# Nanobody variants against a halobacterial DUF6908 protein

The target is a DUF6908 domain-containing protein from Halobacteria.

Target sequence: MKVVQEILAQFGIHSIEQMDVNESYTVEVPGYNDLTIEKVGQQQISVAHHYVQRCDLMCDPEIVFRVENGEWVPIEYTQHPRVYQRDEDGLQLNGFIERWDRNLRQQGFVEAAEK

Starting nanobody: QVQLVESGGGLVQAGGSLRLSCAASGRDLDYYLMGWFRQAPGKEREIVGAIDLRFGNTYYADSVRGRVTISRDYAQNTVYLQMNSLKPEDTAVYYCAAVDLIGGYPASDEDKYDYWGQGTQVTVSS

Predicted complex (target, then binder):
Amino acid sequence: MKVVQEILAQFGIHSIEQMDVNESYTVEVPGYNDLTIEKVGQQQISVAHHYVQRCDLMCDPEIVFRVENGEWVPIEYTQHPRVYQRDEDGLQLNGFIERWDRNLRQQGFVEAAEK
Amino acid sequence: QVQLVESGGGLVQAGGSLRLSCAASGRDLDYYLMGWFRQAPGKEREIVGAIDLRFGNTYYADSVRGRVTISRDYAQNTVYLQMNSLKPEDTAVYYCAAVDLIGGYPASDEDKYDYWGQGTQVTVSS
Repeated sequence: MKVVQEILAQFGIHSIEQMDVNESYTVEVPGYNDLTIEKVGQQQISVAHHYVQRCDLMCDPEIVFRVENGEWVPIEYTQHPRVYQRDEDGLQLNGFIERWDRNLRQQGFVEAAEK
Repeated sequence: QVQLVESGGGLVQAGGSLRLSCAASGRDLDYYLMGWFRQAPGKEREIVGAIDLRFGNTYYADSVRGRVTISRDYAQNTVYLQMNSLKPEDTAVYYCAAVDLIGGYPASDEDKYDYWGQGTQVTVSS
């Protein structure tokens, strides 16, 4: 997730050790649900779109990455209500992650993170 | 470039069933969101349901929940809309739509879909 690392760098975060557990950053782009990046464990970062529960259909994923030596390994994927996958050795999500990374950039989340 | 072609529309009596197909061509849709929409005469187009083709999540509008099922045939690159217990108010032109997108918006947001089929007419008689 190159876009997520660029966003964190704009907040002055260049490594996971600079964040406390439960420390989070949220980026807002009009027309899209907010993007939240949160430290959820000593070596784990969650990347998720937040949504407001409505009658509308929602397509908002969450990925938890294990981060070691600057390497981001997807270990958990959640998409409510019925999709949950976890693999401590790494999920095979490289195509999905590449597309999500590209979409976040095109949607303006890097630019929106600038103060 | 993605091209979408709907089929399977027609005339059916109330209480009946119909299966619509959306055949996709041009490239593989493994990471796409596919939506089914409908537009009755004089009304705004509305979502019927959607399927996330990477993980198989399905989403249904409340007006059709319990009466429709969206599925995919991976071998034929085709998405189906199975409709049961049809009512006269289900009469509409049905469209399939697609976008190469991961999320961050409701599946009902028509402005997010890049590709649309030409539609297929479903008519439900009393």

All structures and shifts in binding described here are computed predictions, with no measurement to confirm them.

## Y59W and I102V

With Y59W and I102V, the prediction is about level with the starting design, which remains the baseline. Binder Tyr59 lies against target Leu57, Met58 and Cys59 and hydrogen-bonds to Gln79, whereas tryptophan keeps only Leu57. The smaller Val102 holds on to target Phe96 and Trp100, trading contact with Arg99 for a backbone hydrogen bond to Asn103.

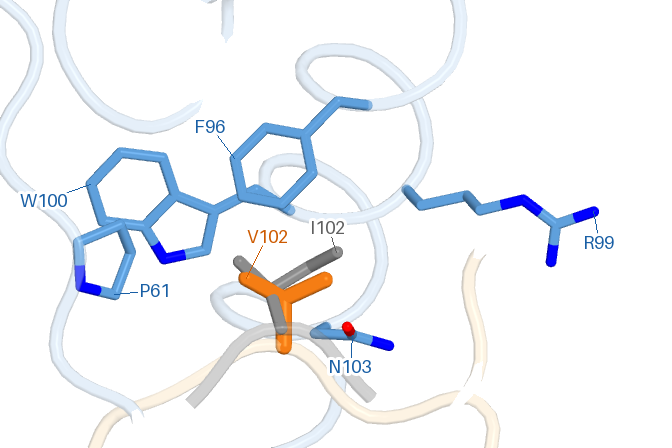
I102V, with the old side chain in gray, the new one in orange, and target residues including Phe96, Trp100 and Asn103 in blue. Throughout, dashed lines are the polar contacts of just the one model drawn; a bond that most other predictions lack is treated as absent in the text.

## D100A and G103R

D100A with G103R comes out behind in the prediction. Alanine removes the binder carboxylate that pairs with target Arg99, while arginine puts a long, charged side chain where glycine skims target His49 and Gln107. Either could hurt, but the variant cannot be placed reliably, so both explanations are inferences.

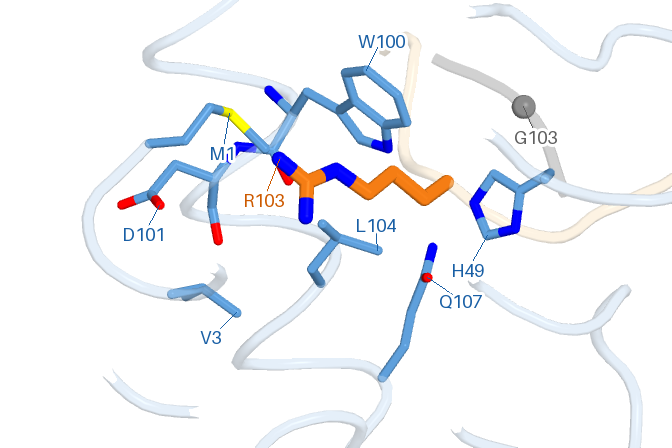
G103R laid onto the earlier design's pose, near target His49, Trp100, Leu104 and Gln107.

## R54Y and I102P

The variant carrying R54Y and I102P comes out ahead and becomes the baseline. Binder Tyr54 preserves arginine's hydrogen bond to the target's Gln92 backbone and its contact with Phe96, and adds Leu93. Binder Pro102 leaves target Arg99 but stays against Phe96 and Trp100. An aromatic ring may suit this hydrophobic patch, and proline may stiffen CDR3, though their contributions cannot be separated.

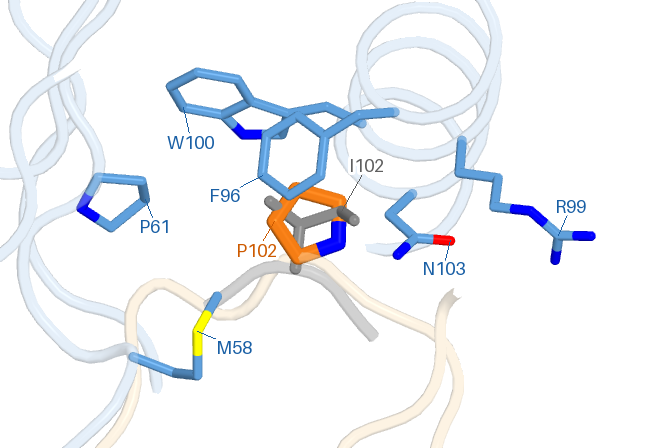
I102P beside target Phe96, Arg99 and Trp100.

## Y59F and D100Y

Y59F and D100Y together fall behind the baseline. Binder Asp100 now forms salt bridges with target Arg99 and Arg102, which a neutral tyrosine cannot replace. Binder position 59, beside target Asp56 and Leu57, loses only a hydroxyl. The missing charge seems the likelier cause, although there is no dependable model of the new contacts.

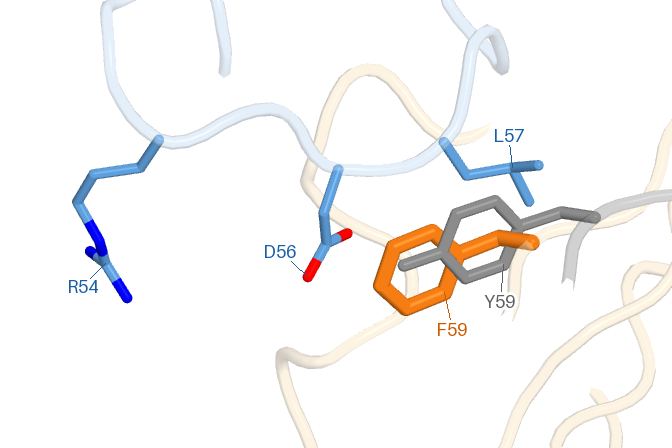
Y59F near target Arg54, Asp56 and Leu57.

## P102I and A107L

The prediction puts P102I with A107L far behind. In the baseline, binder Pro102 rests on target Phe96 and Trp100, and binder Ala107 on target Leu57. The variant's placement is uncertain, but losing proline's rigidity while adding bulk could disturb the fit of CDR3.

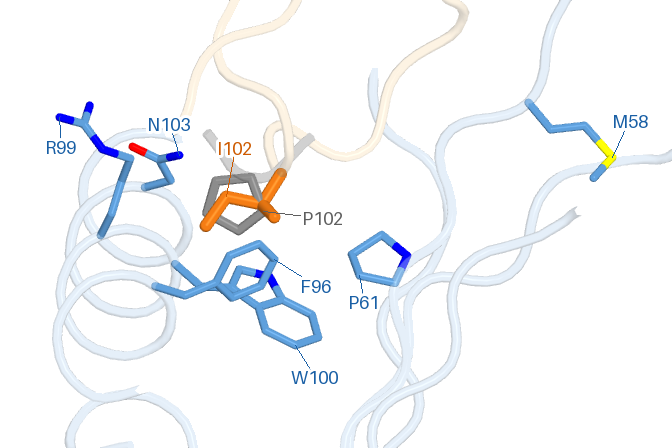
P102I among target Met58, Pro61, Phe96 and Trp100.

## Y54F and P102I

Combining Y54F with P102I leaves the design behind the baseline. Phenylalanine lacks the hydroxyl that binder Tyr54 can offer the target's Gln92 backbone, and isoleucine loosens the loop beside target Phe96 and Trp100. No trustworthy complex emerges to show which matters more.

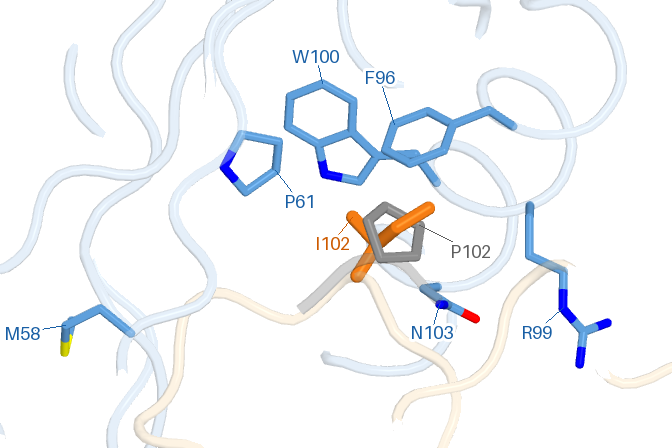
P102I facing target Phe96, Trp100 and Asn103.

## Y31S and I51L

Y31S plus I51L comes out behind. Binder Tyr31 spreads across Gly95, Phe96 and Arg99 of the target helix, whereas serine reaches only Arg99, to which it hydrogen-bonds. The lost aromatic surface may outweigh that bond. Binder residue 51 makes no lasting target contact in either form, though it could act indirectly.

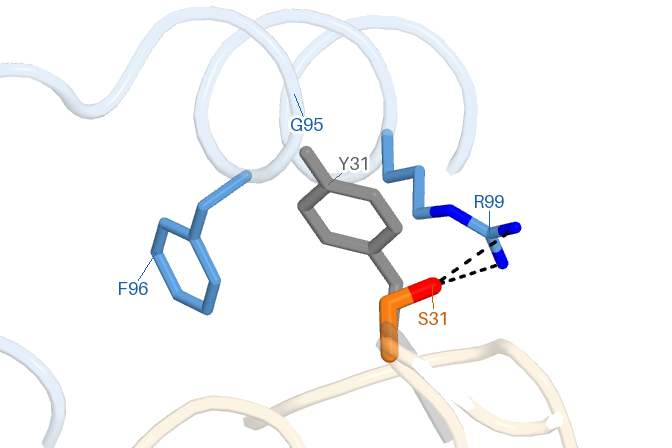
Y31S against target Gly95, Phe96 and Arg99.

## Y54W and Y59R

Y54W and Y59R leave the prediction essentially unchanged and are not kept. Binder Trp54 retains target Phe96 but gives up Leu93 and the bond to Gln92. Binder Arg59 keeps target Leu57 and loses Asp56, despite the opposite charge. The bond from Tyr54 thus looks dispensable here, unless a new contact between binder Leu33 and target Cys59 compensates.

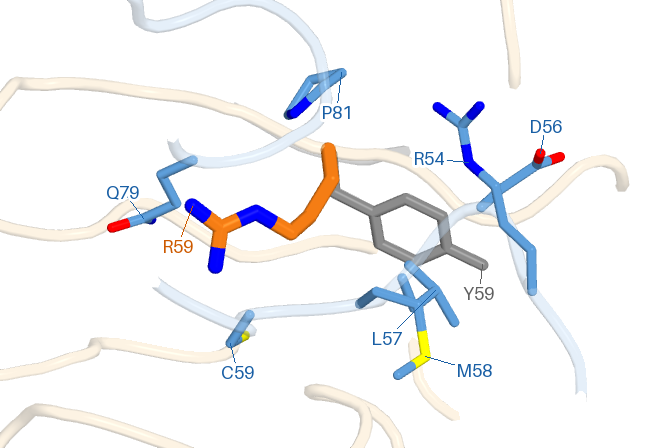
Y59R with target Asp56, Leu57, Met58 and Gln79.

## Y31F and P102I

The Y31F and P102I variant trails the baseline. Binder Phe31 keeps all of tyrosine's contacts along the target helix. Ile102, however, meets target Asn103 in place of Phe96 and Trp100, which points toward the proline change. Isoleucine reaches both rings in the starting design, so its fit probably depends on its surroundings.

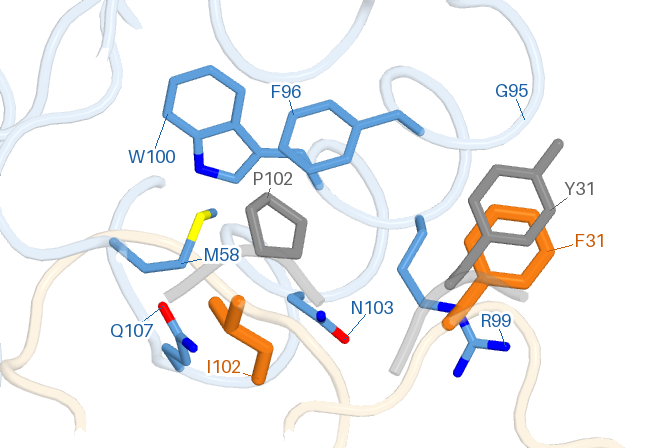
Y31F and P102I along target Gly95, Phe96, Arg99, Trp100 and Asn103.

## P102V and K112N

P102V paired with K112N comes out far behind. Binder Lys112 lies along target Tyr32 and hydrogen-bonds to the Gly31 backbone, and asparagine may be too short to do the same. Valine also replaces the proline beside target Phe96 and Trp100. Two CDR3 supports may weaken at once, but the modelled complex is too uncertain to tell.

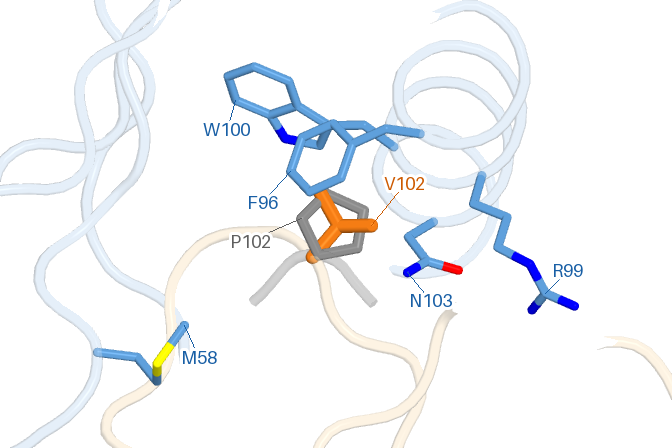
P102V next to target Phe96, Arg99 and Trp100.

## Y32D and D100W

With Y32D and D100W, the design drops behind in the prediction. Binder Trp100 leans on target Arg99 but forfeits the salt bridges to Arg99 and Arg102. The new acid apparently cannot substitute: binder Tyr32 only grazes target Arg99, and Asp32 finds no stable partner.

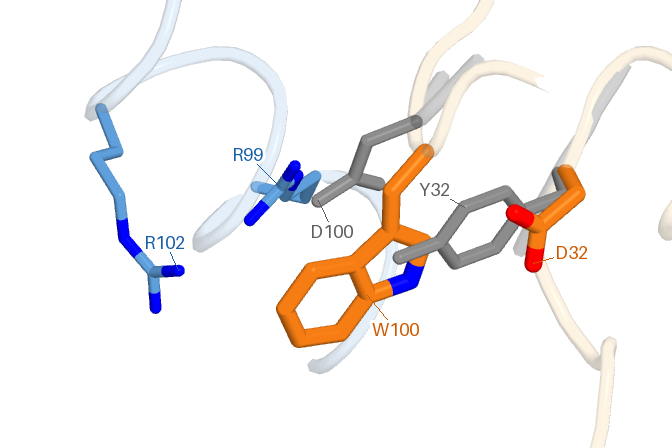
D100W and Y32D near target Arg99 and Arg102.

## A50W and Y59V

A50W with Y59V finishes about even, so the baseline stands. Binder Trp50 reaches target Leu57 and Cys59, where alanine has no consistent contact, while Val59 keeps target Leu57 and loses Asp56. Binder Asp28 also gains a salt bridge to target Arg99. These added contacts bring no clear gain in predicted binding.

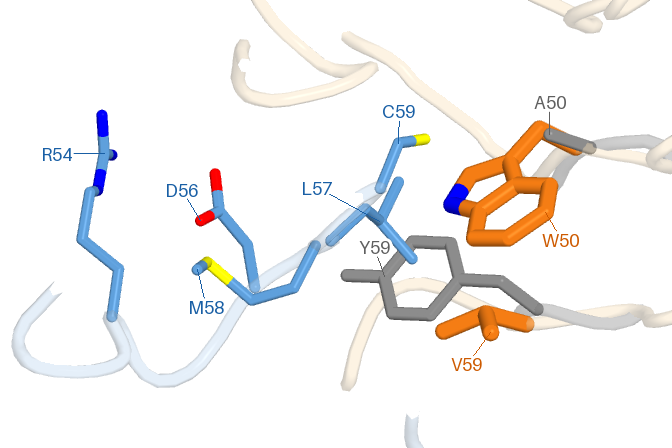
Y59V and A50W around target Asp56, Leu57 and Cys59.

## D52V and D100Q

D52V and D100Q come out behind. Binder Val52 loses aspartate's contact with target Met58. Gln100 hydrogen-bonds to target Arg102 but cannot form salt bridges. Binder Asp28 picks up target Arg99 without rescuing the variant, suggesting that the location of the negative charge matters.

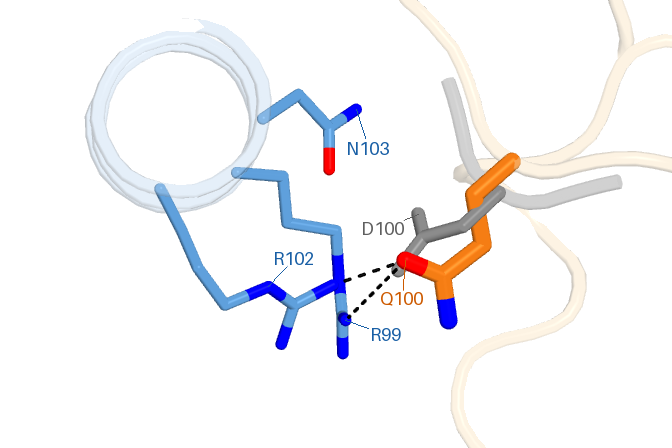
D100Q beside target Arg99, Arg102 and Asn103.

## T58P and G103N

T58P with G103N moves ahead in the prediction, and both changes enter the baseline. Where glycine only brushes the target, binder Asn103 hydrogen-bonds to the target's His49, Asn103 and Gln107 and nestles against His49, Pro61 and Trp100. Its amide can both donate and accept hydrogen bonds, which plausibly suits this partly polar pocket.

Binder residue 58 has no persistent target contact before or after, though proline might help by shaping CDR2. Elsewhere, binder Arg65 gains a salt bridge to target Asp56.

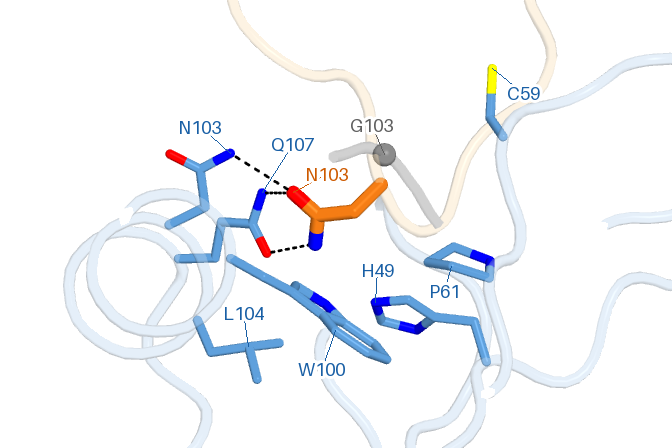
G103N among target His49, Pro61, Trp100, Asn103 and Gln107.

## N103G and A107I

The N103G and A107I variant lands far behind. Glycine gives up the hydrogen bonds to target His49, Asn103 and Gln107, and nearby binder Leu101 loses target Arg99 and Trp100. Binder Ile107 engages target Leu57 more closely than alanine does, including a backbone hydrogen bond, but this apparently cannot offset the emptied pocket.

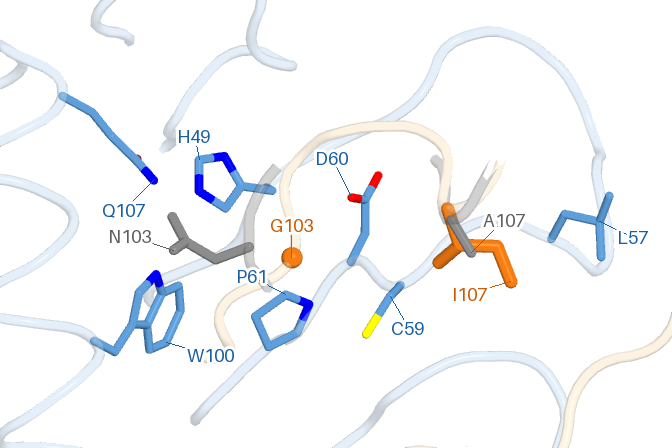
N103G and A107I with target His49, Leu57, Trp100 and Gln107.

## N57A and P106S

N57A and P106S come out ahead and are carried forward. Binder Asn57 contacts target Arg82 and Val83, whereas alanine only just reaches Val83. At binder position 106, contact shifts from target Leu57 to Met58, and binder Tyr59 gains target Cys59. Serine may let CDR3 settle better along this target loop, but the contacts do not clearly explain the gain.

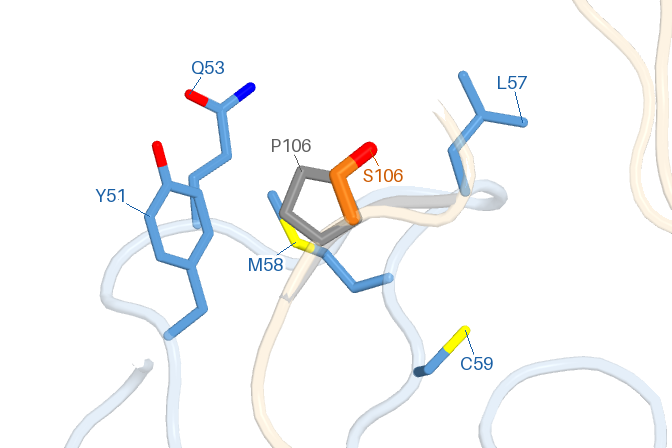
P106S beside target Leu57, Met58 and Cys59.

## N103G and A107I with Ala57 and Ser106 in place

On this baseline, N103G with A107I comes out behind. Glycine again loses the bonds to target His49, Asn103 and Gln107. Binder Ile107 keeps alanine's backbone bond and adds contact with target Leu57 and Met58, but binder Ile47 and Tyr59 both lose Leu57. The larger side chain may displace its neighbours.

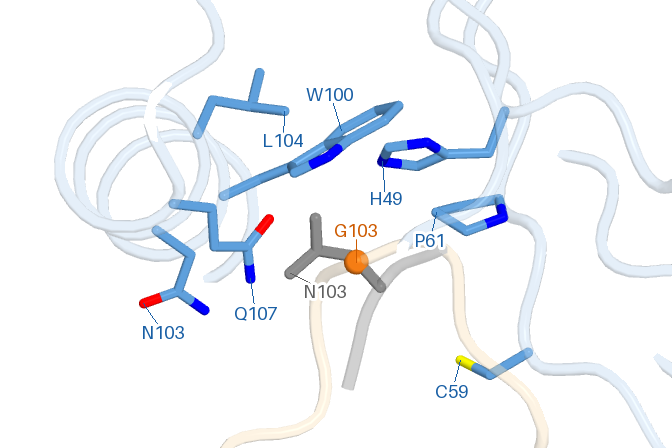
N103G near target His49, Pro61, Asn103 and Gln107.

## The final design and what the predictions favor

The best design carries R54Y, N57A, T58P, I102P, G103N and P106S. It comes out far ahead of the start, with a confidently predicted interface.

Final nanobody: QVQLVESGGGLVQAGGSLRLSCAASGRDLDYYLMGWFRQAPGKEREIVGAIDLYFGAPYYADSVRGRVTISRDYAQNTVYLQMNSLKPEDTAVYYCAAVDLPNGYSASDEDKYDYWGQGTQVTVSS

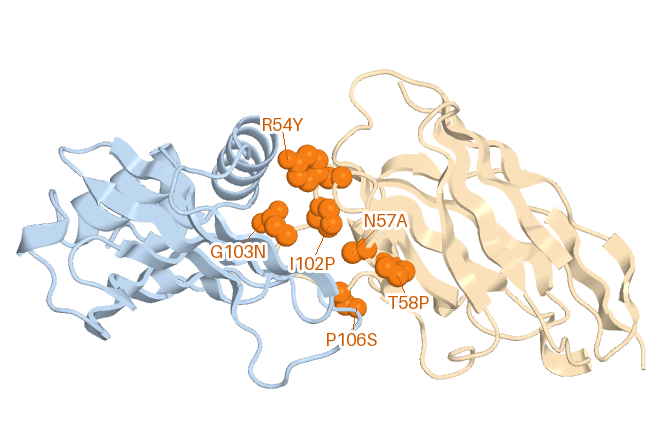
The final complex, with the target in pale blue, the binder in pale orange, and side chains that differ from the start as orange spheres.

Every variant combines two changes, so preferences at single positions are inferences.

Along the target helix, the predictions favor aspartate at binder position 100, facing target Arg99 and Arg102. They also favor proline at 102, perhaps for loop shape, since it ends up against target Cys59 while binder Leu101 covers target Phe96 and Trp100. At binder position 103, they favor asparagine's compact amide for the pocket around target His49 and Gln107.

Aromatic rings at binder positions 31, 54 and 55 cover the patch around target Leu93 and Phe96, though Phe55 is never varied. The binder backbone at 104, 105 and 107 hydrogen-bonds to the target loop bearing Leu57 and Cys59, with small side chains favored at binder 106 and 107. Binder Lys112 reaches target Gly31 and Tyr32, while binder position 59 appears to tolerate several kinds of side chain.

The predictions argue against changes that neutralize the binder's Asp100, replace Pro102, remove the Asn103 side chain or enlarge Ala107 and, on thinner evidence, those that shorten Tyr31 or Lys112.